# Designing a nanobody against a stress responsive alpha/beta barrel protein

The target is a stress responsive alpha/beta barrel protein from Actinomycetota.

Target sequence: MSITHIAMFRFRDGVTDDQIAKFEAELATMPERTGCLQAYRYGRDLGARDGNFDFGVVAELGSADEIDGYLDHPAHLELVRDHVLHIVAERKAVQFSTDALERHLRTGKTMEGRRA

Starting nanobody, numbered sequentially rather than by an antibody scheme: QVQLQESGGGLEQPGGSLRLSCATSGVTLSKYFIGWYRQAPGKQRELVATFLGDVPPHYADFVEGRFTISRDNAKNTVYLQMNGLRPEDTAVYYCHAFNFDGPSGDELDYWGQGTQVTVSS

Co-folded model of the target and the binder:
Amino acid sequence: MSITHIAMFRFRDGVTDDQIAKFEAELATMPERTGCLQAYRYGRDLGARDGNFDFGVVAELGSADEIDGYLDHPAHLELVRDHVLHIVAERKAVQFSTDALERHLRTGKTMEGRRA
Amino acid sequence: QVQLQESGGGLEQPGGSLRLSCATSGVTLSKYFIGWYRQAPGKQRELVATFLGDVPPHYADFVEGRFTISRDNAKNTVYLQMNGLRPEDTAVYYCHAFNFDGPSGDELDYWGQGTQVTVSS
Repeated sequence: MSITHIAMFRFRDGVTDDQIAKFEAELATMPERTGCLQAYRYGRDLGARDGNFDFGVVAELGSADEIDGYLDHPAHLELVRDHVLHIVAERKAVQFSTDALERHLRTGKTMEGRRA
Repeated sequence: QVQLQESGGGLEQPGGSLRLSCATSGVTLSKYFIGWYRQAPGKQRELVATFLGDVPPHYADFVEGRFTISRDNAKNTVYLQMNGLRPEDTAVYYCHAFNFDGPSGDELDYWGQGTQVTVSS
């Protein structure tokens, strides 16, 4: 049973684009270093709506039993130590079963099936 | 409720040693980054050292190998061993806990009241 993990961050006052870019560079290393991610994406909020958090991370794990192994993985803890601790003021997270309500949208039309 | 209580500060001579202690409650040492910050008069609070679990500790560059952070899980206590003290180490030292993966809505940062370290010039 695959699991979707979502984390959202609000950055501290004064966090710079360079700090965020370095955070993103370290995030990009997590799939290889942790070895447990089936899907992974992250990025800055677009700024389209007031009140949104500043940044999001979405990760897919193979089972609920892998949640602790991912979050407590030494590579992930180093990411927290080196970046999150310094730049994040607020974090919210949720984990849910990916398979329970999974639906395939058919893409047989002329619309491009882009994954964002 | 998270509580952090520092002790062990005091007056020391240059080159001397002090050991700071942070008694913790409401904190699981394997789940929180625990560490030390310091603040000298007129300066911003700055990280000294922090660690979590088996992840190697992080030390600020100014530590230069003189300080060592450690823990005693049975006593829920974190230590900062300070050797080779210098006048520029004079500051209030704060215990800090960072709850990266806590319940939704909880504070990420928790602070103790601080303990004064003074190194005579």

All structures and outcomes here are computed predictions, untested by experiment.

## Phe98→Tyr + Phe100→Ser

Problem: In the binder's CDR3 loop, Phe98 touches target Val80, Val84 and Leu85, and Phe100 touches target Phe9, His76, Val80, Val84 and Arg91. What do more polar residues do here?

Solution: Computed binding goes down. Tyr98 loses target Val84, Ser100 keeps only a backbone hydrogen bond, and binder Asp101 loses its salt bridge to target Arg91. Serine probably leaves a hydrophobic patch uncovered, though either mutation could contribute.

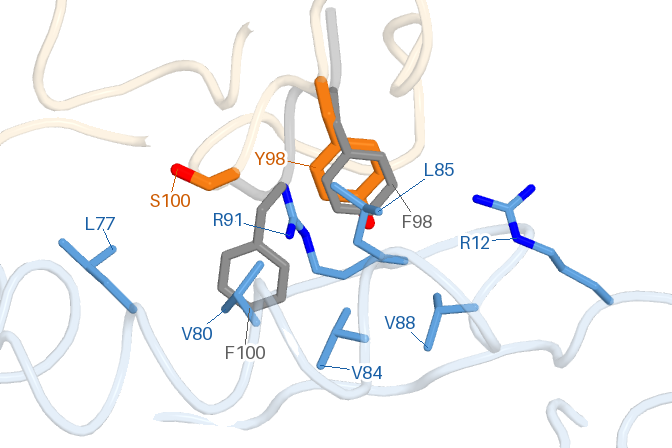
Phe98→Tyr + Phe100→Ser near target Val80, Val84 and Arg91, with old side chains gray, new ones orange and target residues blue. These views use one predicted model apiece and draw its polar contacts as dashes; the text follows the consensus of the predictions, so the two can differ.

## Phe33→Gln + Val55→Gly + Asp101→Ile

Problem: Binder Phe33 (CDR1) rests on target Leu77, Val80, Arg81 and Leu85, Val55 (CDR2) meets target Leu77, and Asp101 pairs with target Arg91. How does this candidate fare?

Solution: It is expected to be a much weaker binder, with no reliable placement on the target. Removing hydrophobic surface and a charge pair together is a plausible cause.

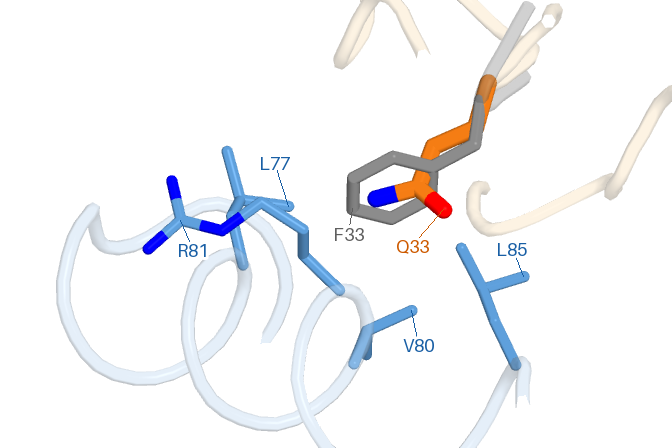
Phe33→Gln beside target Leu77, Val80, Arg81 and Leu85.

## Phe33→Tyr + Val55→Ile + Phe100→Tyr

Problem: Binder Phe33 and Val55 share target Leu77, while Phe100 lies against target Val80, Val84 and Arg91. What follows from slightly larger side chains?

Solution: The modelled interface improves, making this the incumbent, or best design so far. Tyr33 hydrogen-bonds to the backbone of target Leu77, Ile55 reaches target Pro74, and Tyr100 adds a hydrogen bond to target Arg91. The set seems to extend contacts while preserving aromatic packing.

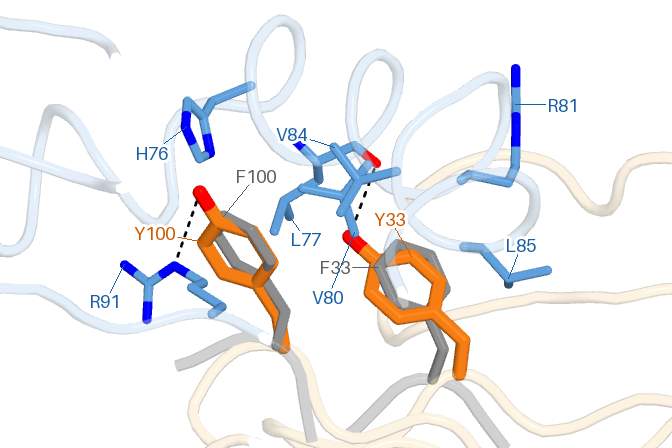
Phe100→Tyr + Phe33→Tyr among target His76, Leu77, Val80 and Arg91.

## Leu52→Val

Problem: Binder Leu52, in CDR2, leans on target Leu77. What happens when it is shortened?

Solution: The mutation is predicted to be advantageous and is kept. Val52 still touches target Leu77, and binder Ile55 gains target Glu78, although Tyr33 loses its hydrogen bond. The smaller side chain may let CDR2 settle better against the helix.

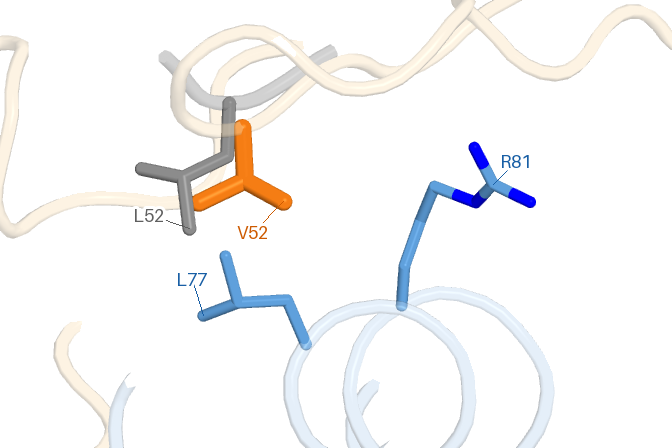
Leu52→Val near target Leu77 and Arg81.

## Val52→Tyr + His58→Lys + Asp109→Gln

Problem: Binder Val52 contacts target Leu77, His58 lies against target Arg81, and Asp109 forms a salt bridge with target Arg12. Which way does the prediction move?

Solution: The candidate scores below the incumbent. Tyr52 retains target Leu77, Lys58 gains a salt bridge to target Asp82, and Gln109 hydrogen-bonds to target Arg12. The new charge pair may not repay the lost one, or tyrosine may be too bulky.

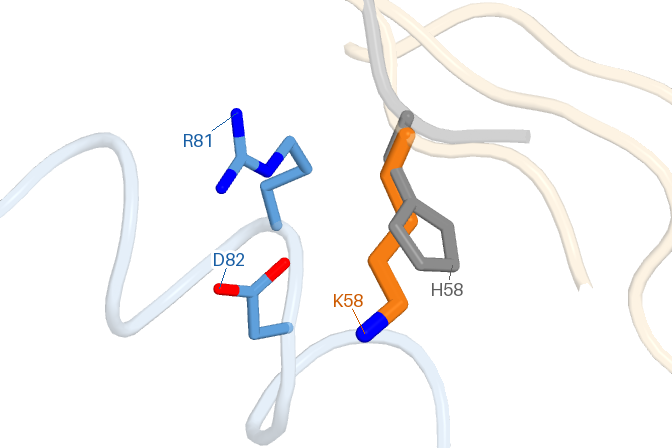
His58→Lys beside target Arg81 and Asp82.

## Thr50→Leu + Val52→Gly + Ser104→Asp

Problem: Binder Thr50 touches target Arg81, Val52 touches target Leu77, and Ser104 hydrogen-bonds to target Lys92. What does this combination do?

Solution: Computed binding falls sharply, and no dependable complex emerges. Glycine presumably uncovers target Leu77 and leucine may crowd target Arg81, but their effects cannot be separated from that of Asp104.

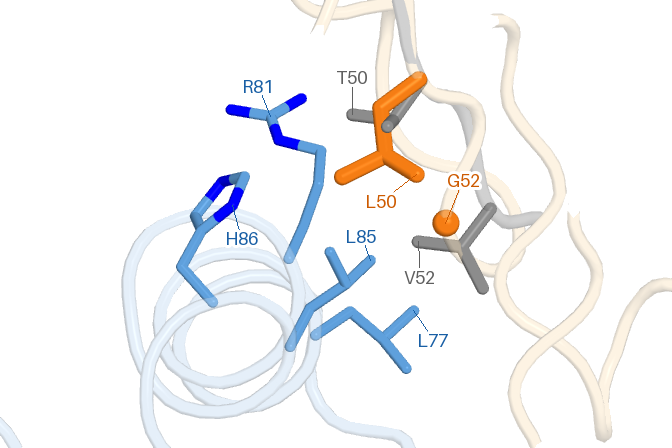
Thr50→Leu + Val52→Gly, overlaid on the earlier design's pose near target Leu77 and Arg81.

## Gly105→Pro + Leu108→Ile

Problem: In CDR3, binder Gly105 grazes target Lys92, and Leu108 covers target Val88, Ala89 and Glu90. How do more constrained residues fare?

Solution: This candidate is expected to be a stronger binder and becomes the incumbent. Pro105 meets target Glu90, while Ile108 keeps target Ala89 and Glu90. The backbone of binder Pro103 replaces Ser104 in hydrogen-bonding to target Lys92. A stiffer loop may fit this strand better.

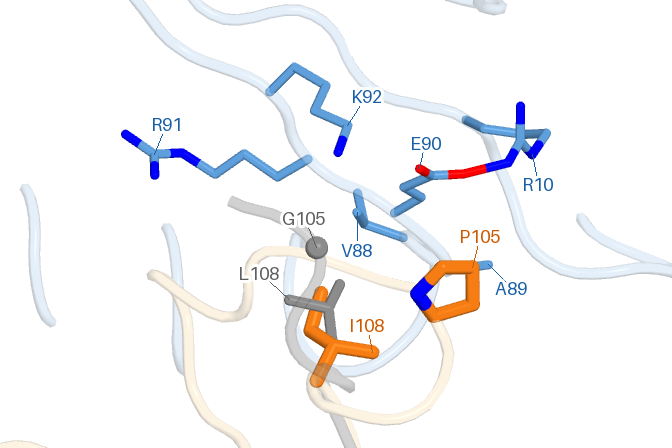
Leu108→Ile + Gly105→Pro along target Val88, Ala89, Glu90 and Lys92.

## His96→Ile

Problem: Binder His96, at the base of CDR3, sits against target Leu85. Does an aliphatic side chain suit that neighbor?

Solution: The mutation is predicted to be severely damaging. Ile96 only brushes target Leu85, suggesting that the ring's shape and reach matter more than hydrophobicity.

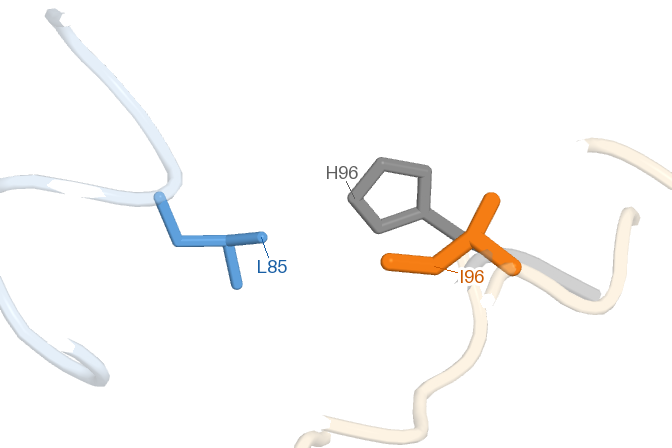
His96→Ile next to target Leu85.

## Pro105→Val

Problem: Binder Pro105 rests against target Glu90. Can similarly sized valine stand in?

Solution: The modelled interface deteriorates. Val105 still touches target Glu90, so contacts do not explain the drop. Proline's restraint on the backbone may be what counts.

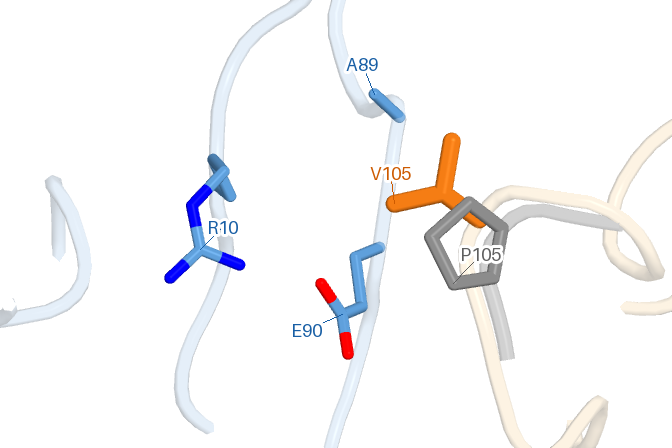
Pro105→Val near target Arg10, Ala89 and Glu90.

## His58→Trp + Pro103→Glu

Problem: Binder His58 touches target Arg81, and the backbone of Pro103 hydrogen-bonds to target Lys92. What do a larger ring and an acid bring?

Solution: The candidate scores far below the incumbent. Trp58 adds packing and a hydrogen bond with target His86, but Glu103 loses the backbone bond and binder His96 leaves target Leu85. Tryptophan may shift the binder, or losing proline may loosen CDR3.

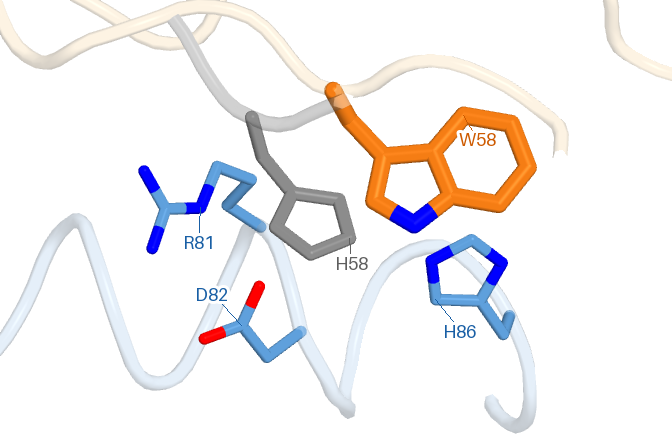
His58→Trp beside target Arg81, Asp82 and His86.

## His58→Glu + Asp109→Tyr

Problem: Binder His58 lies on target Arg81, while Asp109 pairs with target Arg12. What if the negative charge moves from position 109 to 58?

Solution: Computed binding goes down steeply. Glu58 forms a salt bridge with target Arg81 but sits near the like-charged target Asp82. Tyr109 trades the salt bridge for hydrogen bonds and packing around target Arg12, Leu85 and Val88, while binder Tyr33 and Ile108 lose contacts. Repulsion and displaced packing may outweigh the gains.

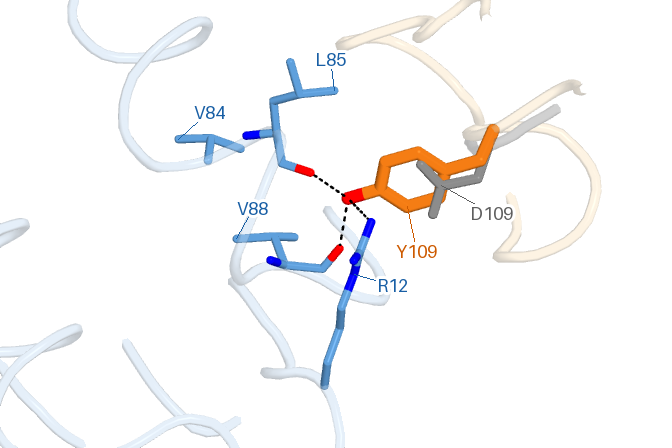
Asp109→Tyr among target Arg12, Leu85 and Val88.

## Ile55→Val + Tyr100→Ala + Pro105→Phe

Problem: Binder Ile55 spans target Pro74, Leu77 and Glu78, Tyr100 covers the patch around target Val80, and Pro105 meets target Glu90. How does resizing all three play out?

Solution: A far weaker binder is expected, and its position is uncertain. Losing the ring at 100 is a likely contributor, though all three mutations undo earlier accepted changes.

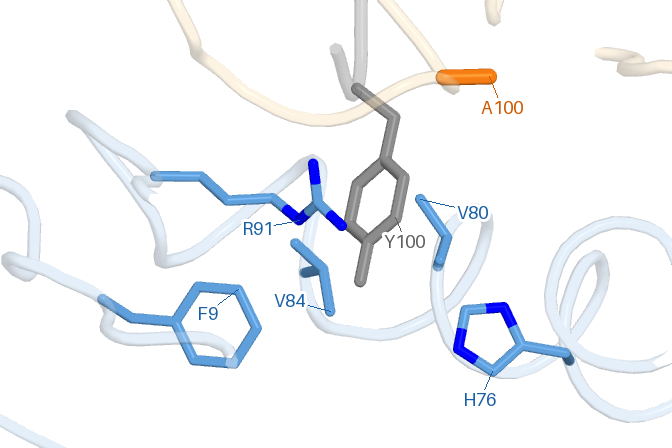
Tyr100→Ala, overlaid on the earlier design's pose near target Phe9, His76, Val80, Val84 and Arg91.

## Phe98→Thr

Problem: Binder Phe98 nestles against target Val80, Val84 and Leu85. What does a small polar residue do there?

Solution: It is predicted to be highly damaging, leaving no trustworthy binding arrangement. Threonine is probably too short and polar to cover this hydrophobic helix face.

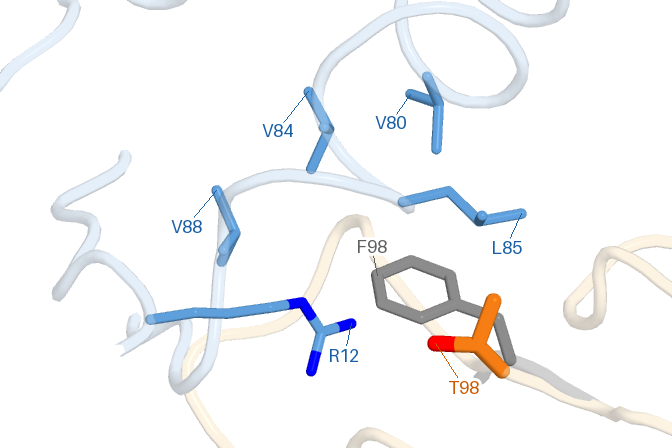
Phe98→Thr, overlaid on the earlier design's pose near target Val80, Val84 and Leu85.

## Ile108→Arg

Problem: Binder Ile108 lies along target Ala89 and Glu90. How does a positive charge fare near that glutamate?

Solution: The modelled interface deteriorates badly. Arg108 hydrogen-bonds to the backbone of target Ala89 but forms no salt bridge. Binder Tyr33 and His96 lose target Leu85, and Phe98 loses target Val80, suggesting that the long side chain unseats the central packing.

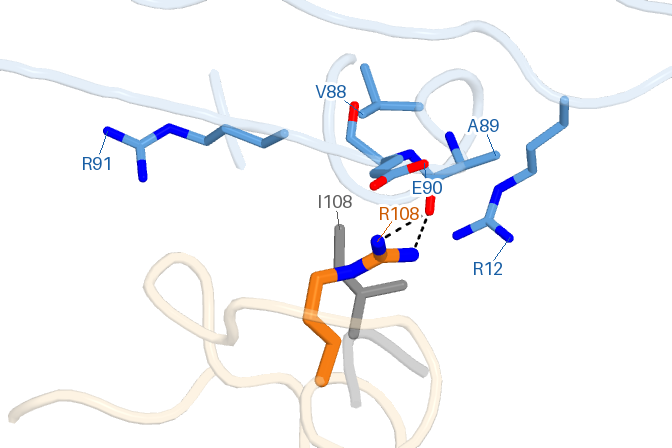
Ile108→Arg near target Arg12, Ala89 and Glu90.

## Pro56→Ser + His58→Tyr + Phe98→Leu

Problem: Binder Pro56 hydrogen-bonds through its backbone to target Arg81, which His58 also touches, and Phe98 covers target Val80, Val84 and Leu85. What results from changing all three?

Solution: The candidate scores far below the incumbent and cannot be placed with confidence. Leucine may underfill phenylalanine's space, while the CDR2 mutations may disturb the hold on target Arg81.

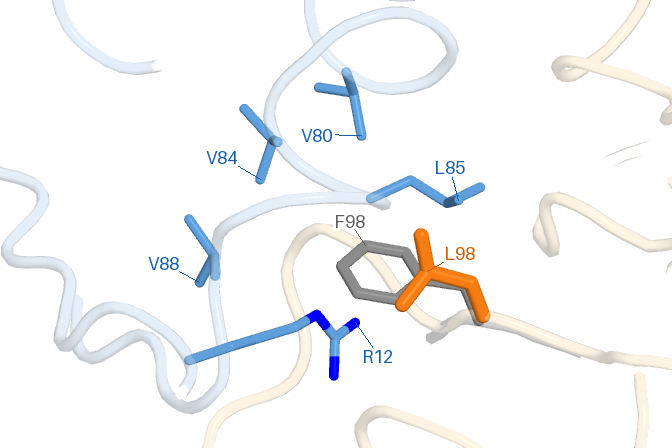
Phe98→Leu, overlaid on the earlier design's pose near target Val80, Val84 and Leu85.

## Ile55→Leu + Tyr100→Leu + Gly102→Asn

Problem: Binder Ile55 touches target Pro74, Leu77 and Glu78, Tyr100 reaches from target Phe9 to Arg91, and Gly102 skims target Arg91. How do these replacements compare?

Solution: Computed binding drops a long way. Leu55 loses target Glu78, and Leu100 abandons the ring's patch for target Leu77. Asn102 meets target Arg91 and Lys92, but binder Pro56 and Pro103 lose their backbone hydrogen bonds. Leucine may be a poor substitute for the ring, though no mutation is tested alone.

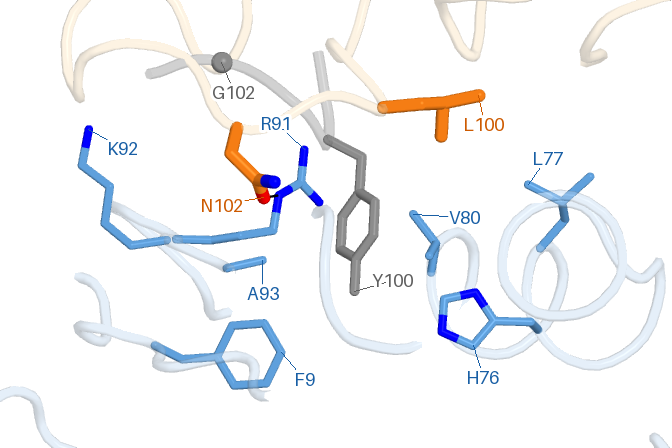
Tyr100→Leu + Gly102→Asn near target Phe9, Leu77, Arg91 and Lys92.

## What this target wants from a binder

The best design carries Phe33→Tyr + Leu52→Val + Val55→Ile + Phe100→Tyr + Gly105→Pro + Leu108→Ile. It has a confidently modelled interface and is expected to be a much stronger binder than the start.

Final sequence: QVQLQESGGGLEQPGGSLRLSCATSGVTLSKYYIGWYRQAPGKQRELVATFVGDIPPHYADFVEGRFTISRDNAKNTVYLQMNGLRPEDTAVYYCHAFNYDGPSPDEIDYWGQGTQVTVSS

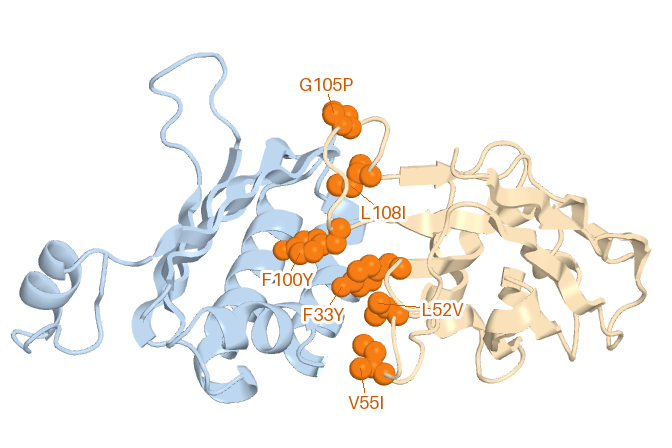
The final complex, with the target pale blue, the binder pale orange and side chains that differ from the start as orange spheres.

The predictions favor rings over the target's hydrophobic surface at Leu77, Val80, Val84 and Leu85, supplied by binder Tyr33, His96, Phe98 and Tyr100. Beside target Leu77, they favor the compact, branched binder residues Val52 and Ile55. Along the target's Ala89–Lys92 strand, they favor a restrained CDR3 with Pro103, Pro105 and Ile108.

Around this core, the preferred design keeps binder Asp101 and Asp109 paired with target Arg91 and Arg12, and binder Pro56 and His58 against target Arg81, although these positions change only in combinations. The predictions argue against shrinking the rings, replacing the prolines or putting arginine at binder position 108, and against accepting new polar contacts at the cost of existing packing.